# Nanobody mutants against a Myxococcota LytTR family regulator

The target was a LytTR family transcriptional regulator from Myxococcota, possibly a single domain of it.

Target sequence: MVQGDAQIHPAIDRIAIRDGARTVLVLLSDIDWIEAADYYVQLHVGARSYLHREPLRDLEARLDPQRFVRIHRSAIVALDRVVELRPSAHGDHCVRLRDGTELRLSRARRDRLRGLLATQASGGATS

Starting nanobody, numbered sequentially: QVQLQESGGGLVQPGGSLRLSCAASGTIIRLNIMGWYRQAPGKERELVASIFRDGQTIYAESVEGRFTISRDNVKNTLYLQMNSLKPEDTAMYYCRDFFYDSWGQGTQVTVSS

The two are predicted to dock like this:
Amino acid sequence: MVQGDAQIHPAIDRIAIRDGARTVLVLLSDIDWIEAADYYVQLHVGARSYLHREPLRDLEARLDPQRFVRIHRSAIVALDRVVELRPSAHGDHCVRLRDGTELRLSRARRDRLRGLLATQASGGATS
Amino acid sequence: QVQLQESGGGLVQPGGSLRLSCAASGTIIRLNIMGWYRQAPGKERELVASIFRDGQTIYAESVEGRFTISRDNVKNTLYLQMNSLKPEDTAMYYCRDFFYDSWGQGTQVTVSS
């Protein structure tokens, strides 16, 4: 008889990337941001990047939405890498990451990102 | 506003070569993922090649080794060099900026004997 313990279903902590005959495991904690072209994503990890065949929508569904946030239809960032939001010349905003990367933030996604960042900056309950 | 203008299509015999160009304005192509798609009559639009910000490229299996995507950052222009053309390559070819989700109007490539 199975005990009545609740089973915890955590989000993934790594992405398996096929590299020829081998599989490379990329830790989510190491990923700065992700960009997409059709069925491919590029995982940015410091000065390195890894090309991975998976649609961005499918990958996003496997990520923790408290750690990774979609900022544009073709880009997801790790929330803890974001250091600045600023206006851009065309009425959108830009996201600046710790490594200096600047990315377009779509208007539709701006408020959610701001809310997540405000929660992180105020020292939320997890400290 | 992003605008993409393709050119360089035309009629060519099998085994021939063409170079497609995509002049871009309102975007800096070096900073975005760029790509070429094609659509043959009665078929869905398919990816041909893409070039990522860091210069990495991907190709459809049917064109790998024959086509080369590249860009000229001074002219802000994307290219597709098509060698060893086959009748199966006949299609309307489109330039795409993935970050702004913008498309050009297309340029026709016809490969016939």

All structures and outcomes below are predictions from a structural model, unverified by experiment.

## 1. Mutant S50A/D54E/D101R

The bottom line on S50A/D54E/D101R was poorer predicted binding than the starting design. In the parent, CDR2 residue S50 grazed target A37, D54 hydrogen-bonded to target Q42 and S49, and CDR3 residue D101 formed a salt bridge with target R73. The mutant could not be placed reliably. Charge reversal beside that arginine was a plausible, though not isolated, cause.

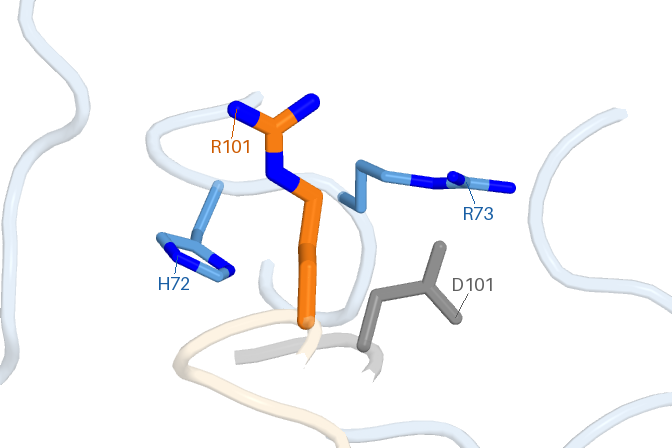
D101R near target H72 and R73, with the old side chain gray, the new one orange and target residues blue. In every panel, a dashed line is a polar contact in that particular model; a bond that most other predictions lack is treated as absent in the text.

## 2. Mutant Y100S

The Y100S variant was predicted to bind about as well as the running best. The CDR3 tyrosine had rested against target R104, whereas serine made no persistent contact, suggesting that the ring contributed little. The starting design was retained.

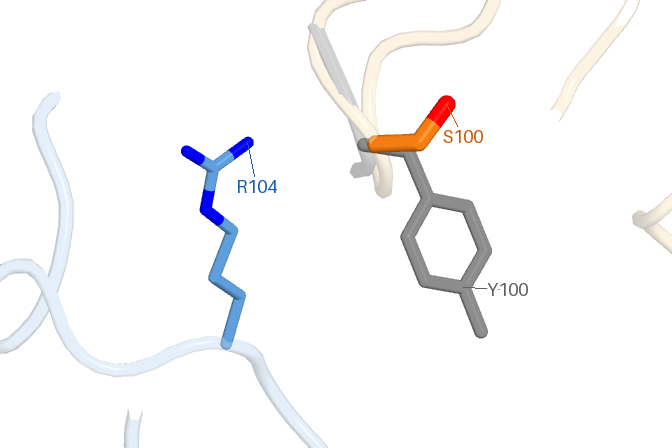
Y100S near target R104, with the old binder superimposed on the new pose.

## 3. Mutant I28D/I33V/D54S

The computed effect of I28D/I33V/D54S on binding was strongly favorable. In CDR1, I28 had made no lasting contact, while D28 just reached target R104, a complementary charge. V33 kept the isoleucine's contacts with target E35 and A37 but not A36. S54 hydrogen-bonded to target Q42 alone.

Binder L31 and N32 newly engaged target R104, and binder F52 met target Y40, although binder R53 lost its salt bridge to target E35 and its contact with target W33. The smaller side chains may have let the loops settle better. This mutant became the running best.

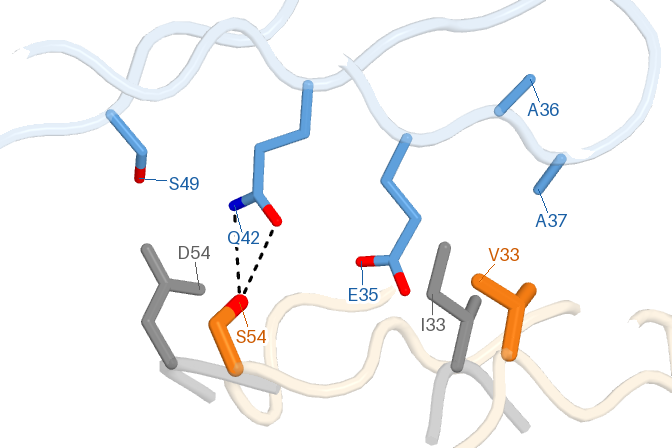
I33V and D54S with target E35, A36, A37, Q42 and S49.

## 4. Mutant V33I

The predicted effect of V33I on affinity was strongly detrimental. Restoring isoleucine recovered the contact with target A36, but binder L31 left target R104. The extra methylene may have shifted CDR1 unfavorably. This reversion indicated that valine mattered to the preceding gain, and V33 was kept.

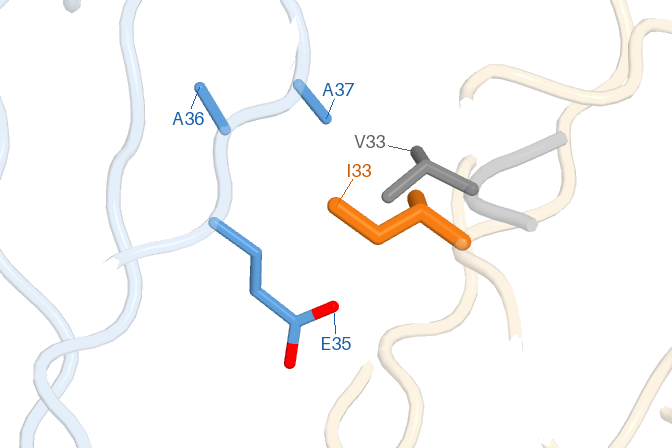
V33I with target E35, A36 and A37.

## 5. Mutant F52A/S54T/F99L

The F52A/S54T/F99L variant's modelled grip on the target was much looser than before. CDR2 residue F52 had covered target E35, A36, A37, Y40, Q42 and L51, and CDR3 residue F99 had lain against target H72, R104 and L105. Binder S54 had hydrogen-bonded to target Q42. No dependable binding mode emerged for the mutant, which was discarded. Removing both rings probably cost substantial buried surface, although the mutations were not separated.

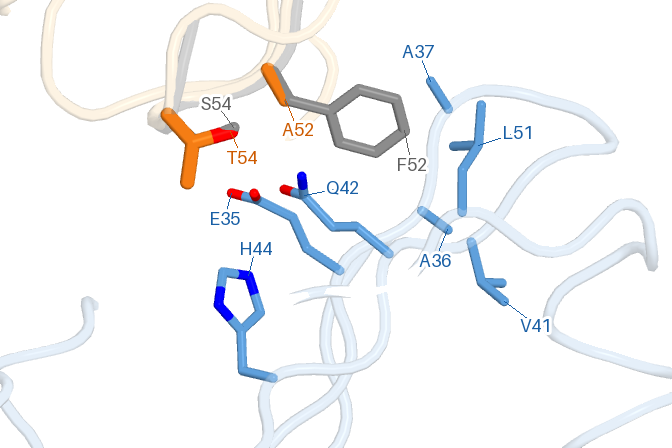
F52A and S54T with target E35, A37, Q42 and L51, the variant superimposed on the earlier pose.

## 6. Mutant F99D

For F99D, the bottom line was poorer predicted binding. Aspartate still touched target H72 and hydrogen-bonded to target S74 and, through its backbone, R104. However, the ring's packing against target R104 and L105 disappeared, as did the contacts of binder L31 and N32 with R104. The new polar bonds apparently did not compensate, and F99 stayed.

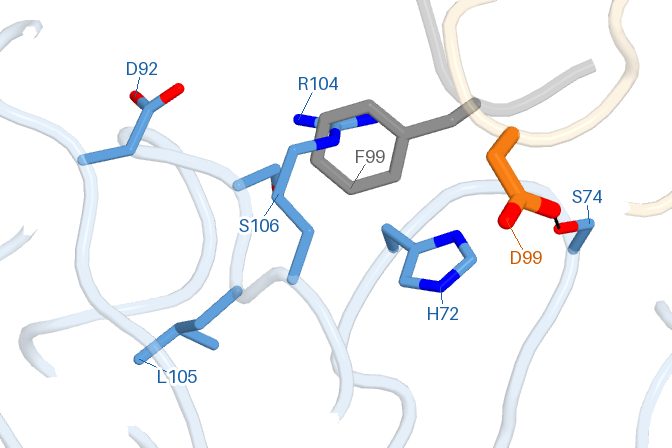
F99D with target H72, S74, R104 and L105.

## 7. Mutant I58V

The I58V variant was predicted to be a stronger binder than the running best. Like isoleucine, this CDR2 valine lay against target Y40 and L51, so a smaller hydrophobic group evidently sufficed. The only other change was the loss of binder L31's contact with target R104, leaving the gain unexplained. I58V was carried forward.

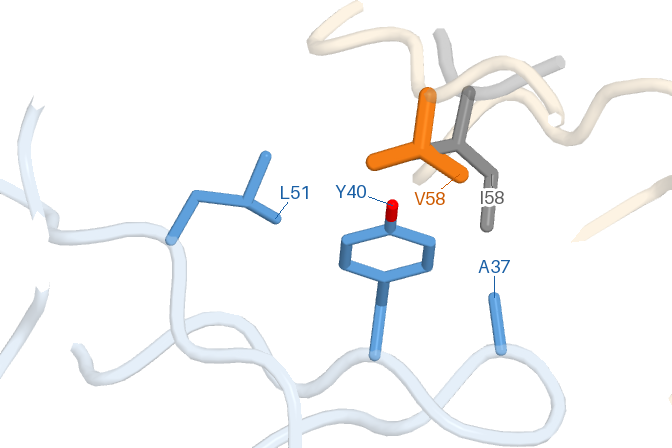
I58V with target A37, Y40 and L51.

## 8. Mutant V33W/R53H/F99P

The computed effect of V33W/R53H/F99P on binding was roughly neutral. The binder's new tryptophan left target A37, spread across target W33, E35, H72, S74 and A75, and hydrogen-bonded to the A36 backbone. In CDR2, H53 kept the arginine's backbone bond to target E35 and touched target W33, but lost the bond to the E102 backbone. P99 retained target H72 and exchanged packing against R104 for a backbone hydrogen bond.

Gains at position 33 may have offset losses at 99, so bulk alone did not seem to disqualify a residue at 33. The running best was unchanged.

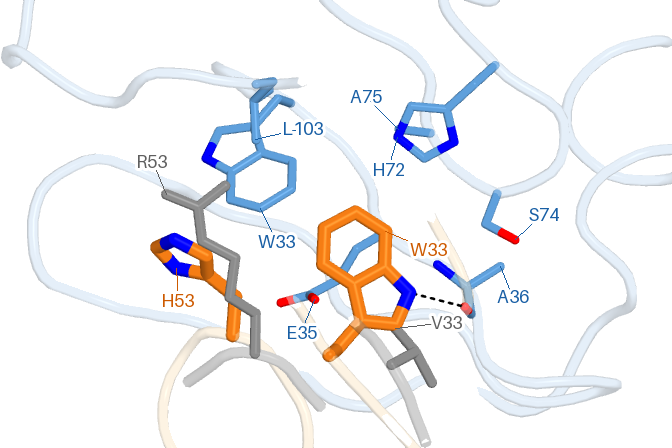
V33W and R53H with target W33, E35, A36, H72, S74 and A75.

## 9. Mutant S54R

The expected effect of S54R on affinity was strongly detrimental. Arginine gave up the serine's hydrogen bond to target Q42, reaching instead to target H44 and the backbone of G46, A47 and R48. Binder framework residue L47 also lost target Y39. Despite its additional contacts, the long, charged side chain seemed poorly suited to a position served by a short hydroxyl, and it was rejected.

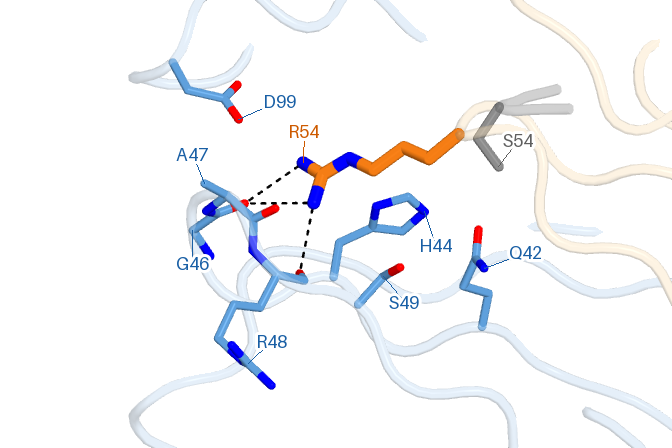
S54R with target Q42, H44, G46, A47 and R48.

## 10. Mutant F52Y/T57I/F99Q

The F52Y/T57I/F99Q variant's predicted hold on the target was looser than before. Y52 hydrogen-bonded to the target Y40 backbone but no longer lay against A36, A37, Y40 or V41. In the same loop, I57 lost the threonine's marginal contact with target L51. Q99 stayed beside target H72 and R104 and hydrogen-bonded to the latter. Added polarity at the two phenylalanine sites may have been a poor exchange for nonpolar packing. None of these mutations was kept.

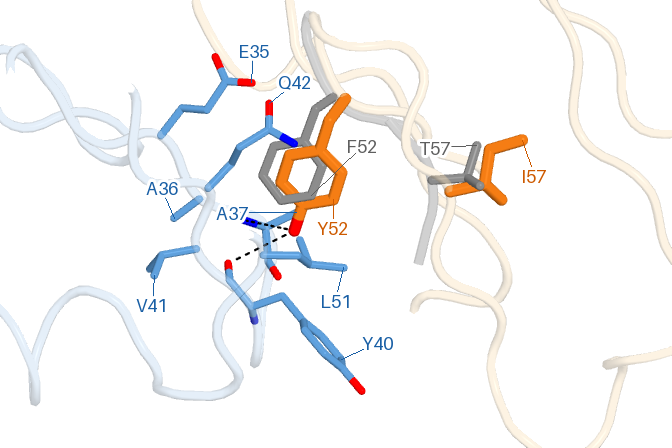
F52Y and T57I with target A36, A37, Y40, V41 and L51.

## 11. Mutant L31W/F99Y/D101E

L31W/F99Y/D101E came down to poorer predicted binding. L31 had brushed target R104, but W31 found no stable partner. Y99 left target H72 for L103 while remaining against R104. E101 still touched target R73, but a hydrogen bond to its backbone replaced the salt bridge. Even conservative CDR3 substitutions thus appeared to disturb the geometry, though no single mutation could be blamed. The running best stood.

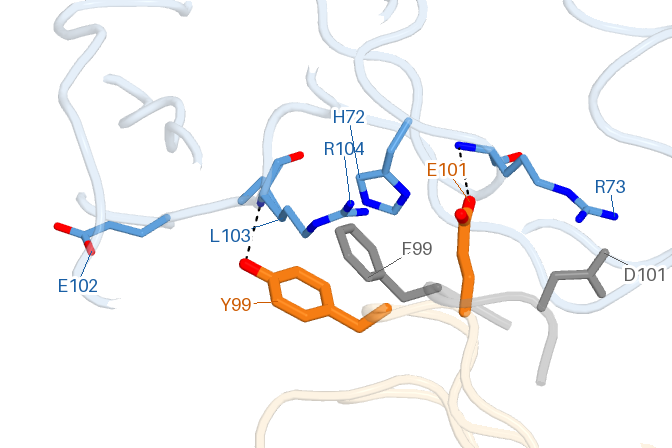
F99Y and D101E with target H72, R73, L103 and R104.

## 12. Mutant V58W

The V58W variant was modelled as a weaker binder than the running best. Tryptophan kept target Y40 and L51, added Y39 and hydrogen-bonded to Y40. However, binder F52 lost target Y40 and binder L47 lost target D38, suggesting that the indole displaced neighboring contacts. Valine, the smallest residue tried here, was retained.

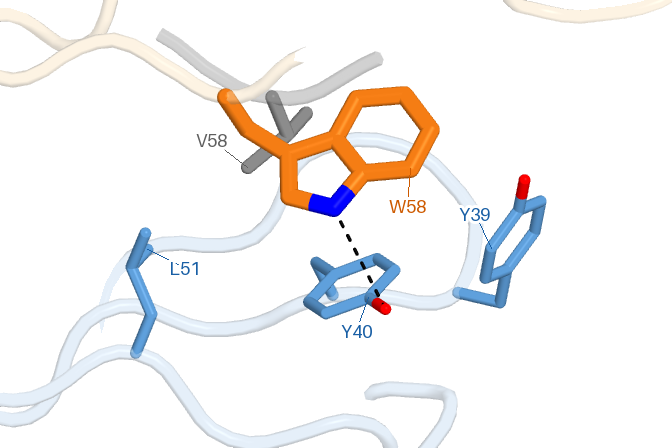
V58W with target Y39, Y40 and L51.

## 13. Mutant S54T/F98P/Y100F

The predicted effect of S54T/F98P/Y100F on binding was favorable. T54 preserved the hydrogen bond to target Q42 and added packing against it. In CDR3, F98 had lain against target A37, whereas P98 met S74. Y100 had only skimmed target R73 and R104, but both P98 and F100 now made backbone hydrogen bonds with R73.

Binder T27 and L31 engaged target R104, and binder V33 gained a backbone bond to target E35, while binder Y37 lost its bond to target D38. Proline may have stabilized a suitable loop conformation, but the credit could not be divided. This mutant became the running best.

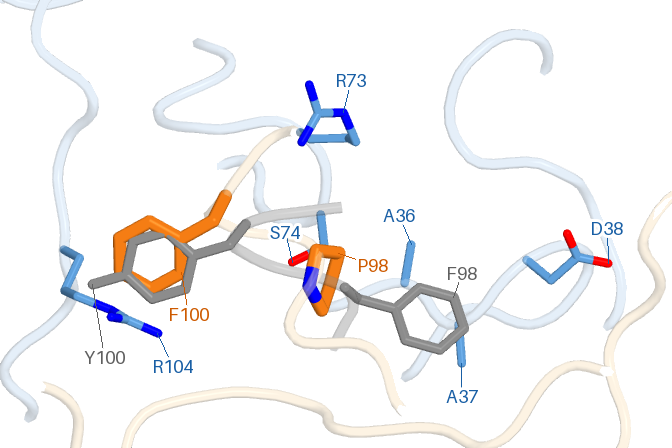
F98P and Y100F with target A37, R73, S74 and R104.

## 14. Mutant V33T/D97W/P98V

The computed effect of V33T/D97W/P98V on affinity was strongly detrimental. In the parent, V33 contacted target E35 and A37, CDR3 residue D97 formed a salt bridge with target R104, and P98 engaged target R73 and S74. The mutant yielded no trustworthy complex and was dropped. The lost charge pair, a freer loop or added polarity at 33 could each have contributed.

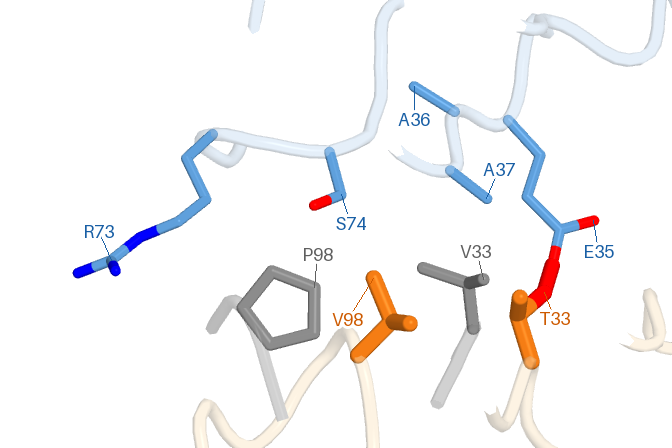
V33T and P98V with target E35, A37, R73 and S74.

## 15. Mutant N32Y/S50V/R53N

The N32Y/S50V/R53N variant's expected grip was far looser than before. Y32 lost the asparagine's hydrogen bond to target R104, and V50, like serine, only grazed target A37. R53 had lain against target W33 and hydrogen-bonded to E35 and the E102 backbone, whereas N53 made only glancing contacts. Binder T27 and L31 also left target R104. New CDR3 contacts apparently could not offset these losses, and the mutant was rejected.

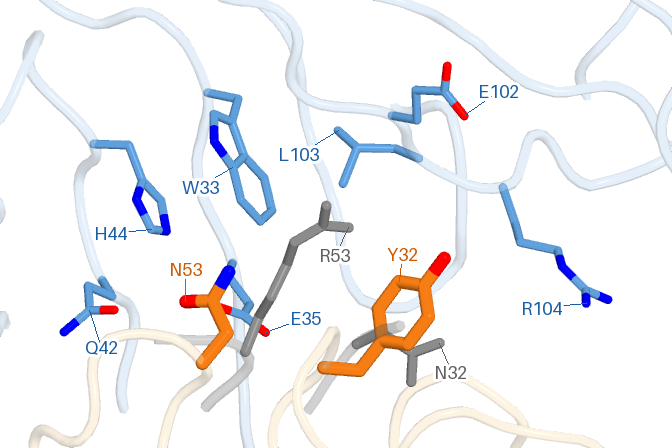
R53N and N32Y with target W33, E35, E102 and R104.

## 16. Mutant R53I/P98F/F100Y

The bottom line on R53I/P98F/F100Y was poorer predicted binding. I53 retained target W33 and the backbone bond to E35 but, lacking a polar tip, lost the bond to E102. The restored F98 turned to target A37 and D38, and Y100 hydrogen-bonded to target D92 and R104. Both gave up their backbone bonds with target R73, and binder V33 lost target E35. These losses probably outweighed the new bonds, and the running best was retained.

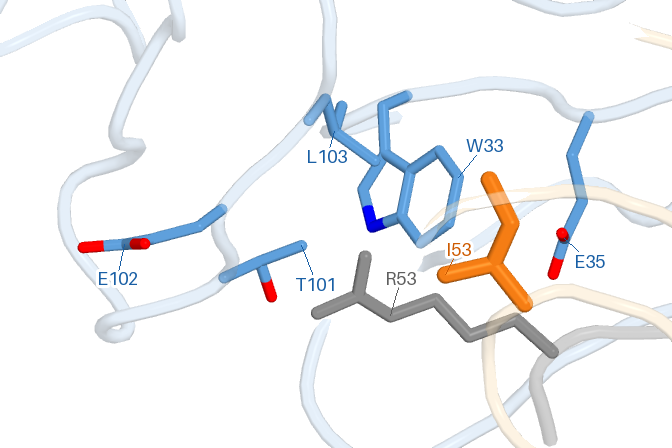
R53I with target W33, E35 and E102.

## Best design and target preferences

Mutant 13 was the best overall, carrying I28D/I33V/D54T/I58V/F98P/Y100F. Its interface was modelled with confidence, and its predicted binding far exceeded that of the starting design.

Final sequence: QVQLQESGGGLVQPGGSLRLSCAASGTDIRLNVMGWYRQAPGKERELVASIFRTGQTVYAESVEGRFTISRDNVKNTLYLQMNSLKPEDTAMYYCRDPFFDSWGQGTQVTVSS

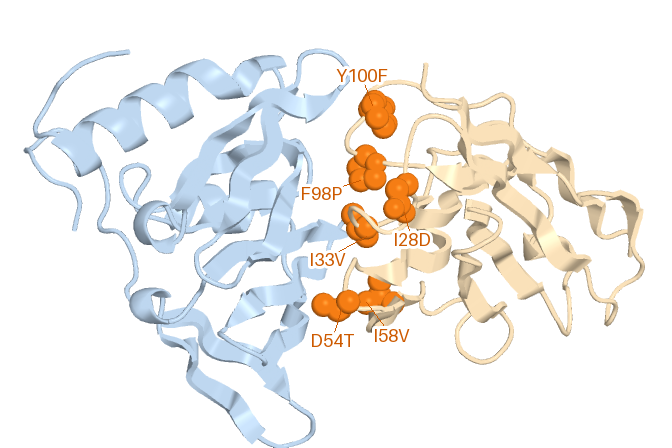
The final complex, with the target pale blue, the binder pale orange and side chains differing from the start as orange spheres.

Against the target strands bearing E35, A37, Y40, Q42 and L51, the predictions favored phenylalanine at binder position 52, valine at 33 and 58, and a short hydroxyl side chain at 54. Arginine at binder position 53 linked target W33, E35 and E102.

Around target H72, R73 and R104, they favored binder F99 for packing, D97 and D101 for salt bridges, and T27 and N32 for hydrogen bonds. Binder P98 and F100 engaged target R73 through their backbones. Support for many of these preferences came from contacts and combined mutations.

Single mutations argued against isoleucine at binder position 33, arginine at 54, tryptophan at 58 and aspartate at 99. Overall, the predictions favored preserving the key rings and charge pairs over adding contacts that displaced existing ones.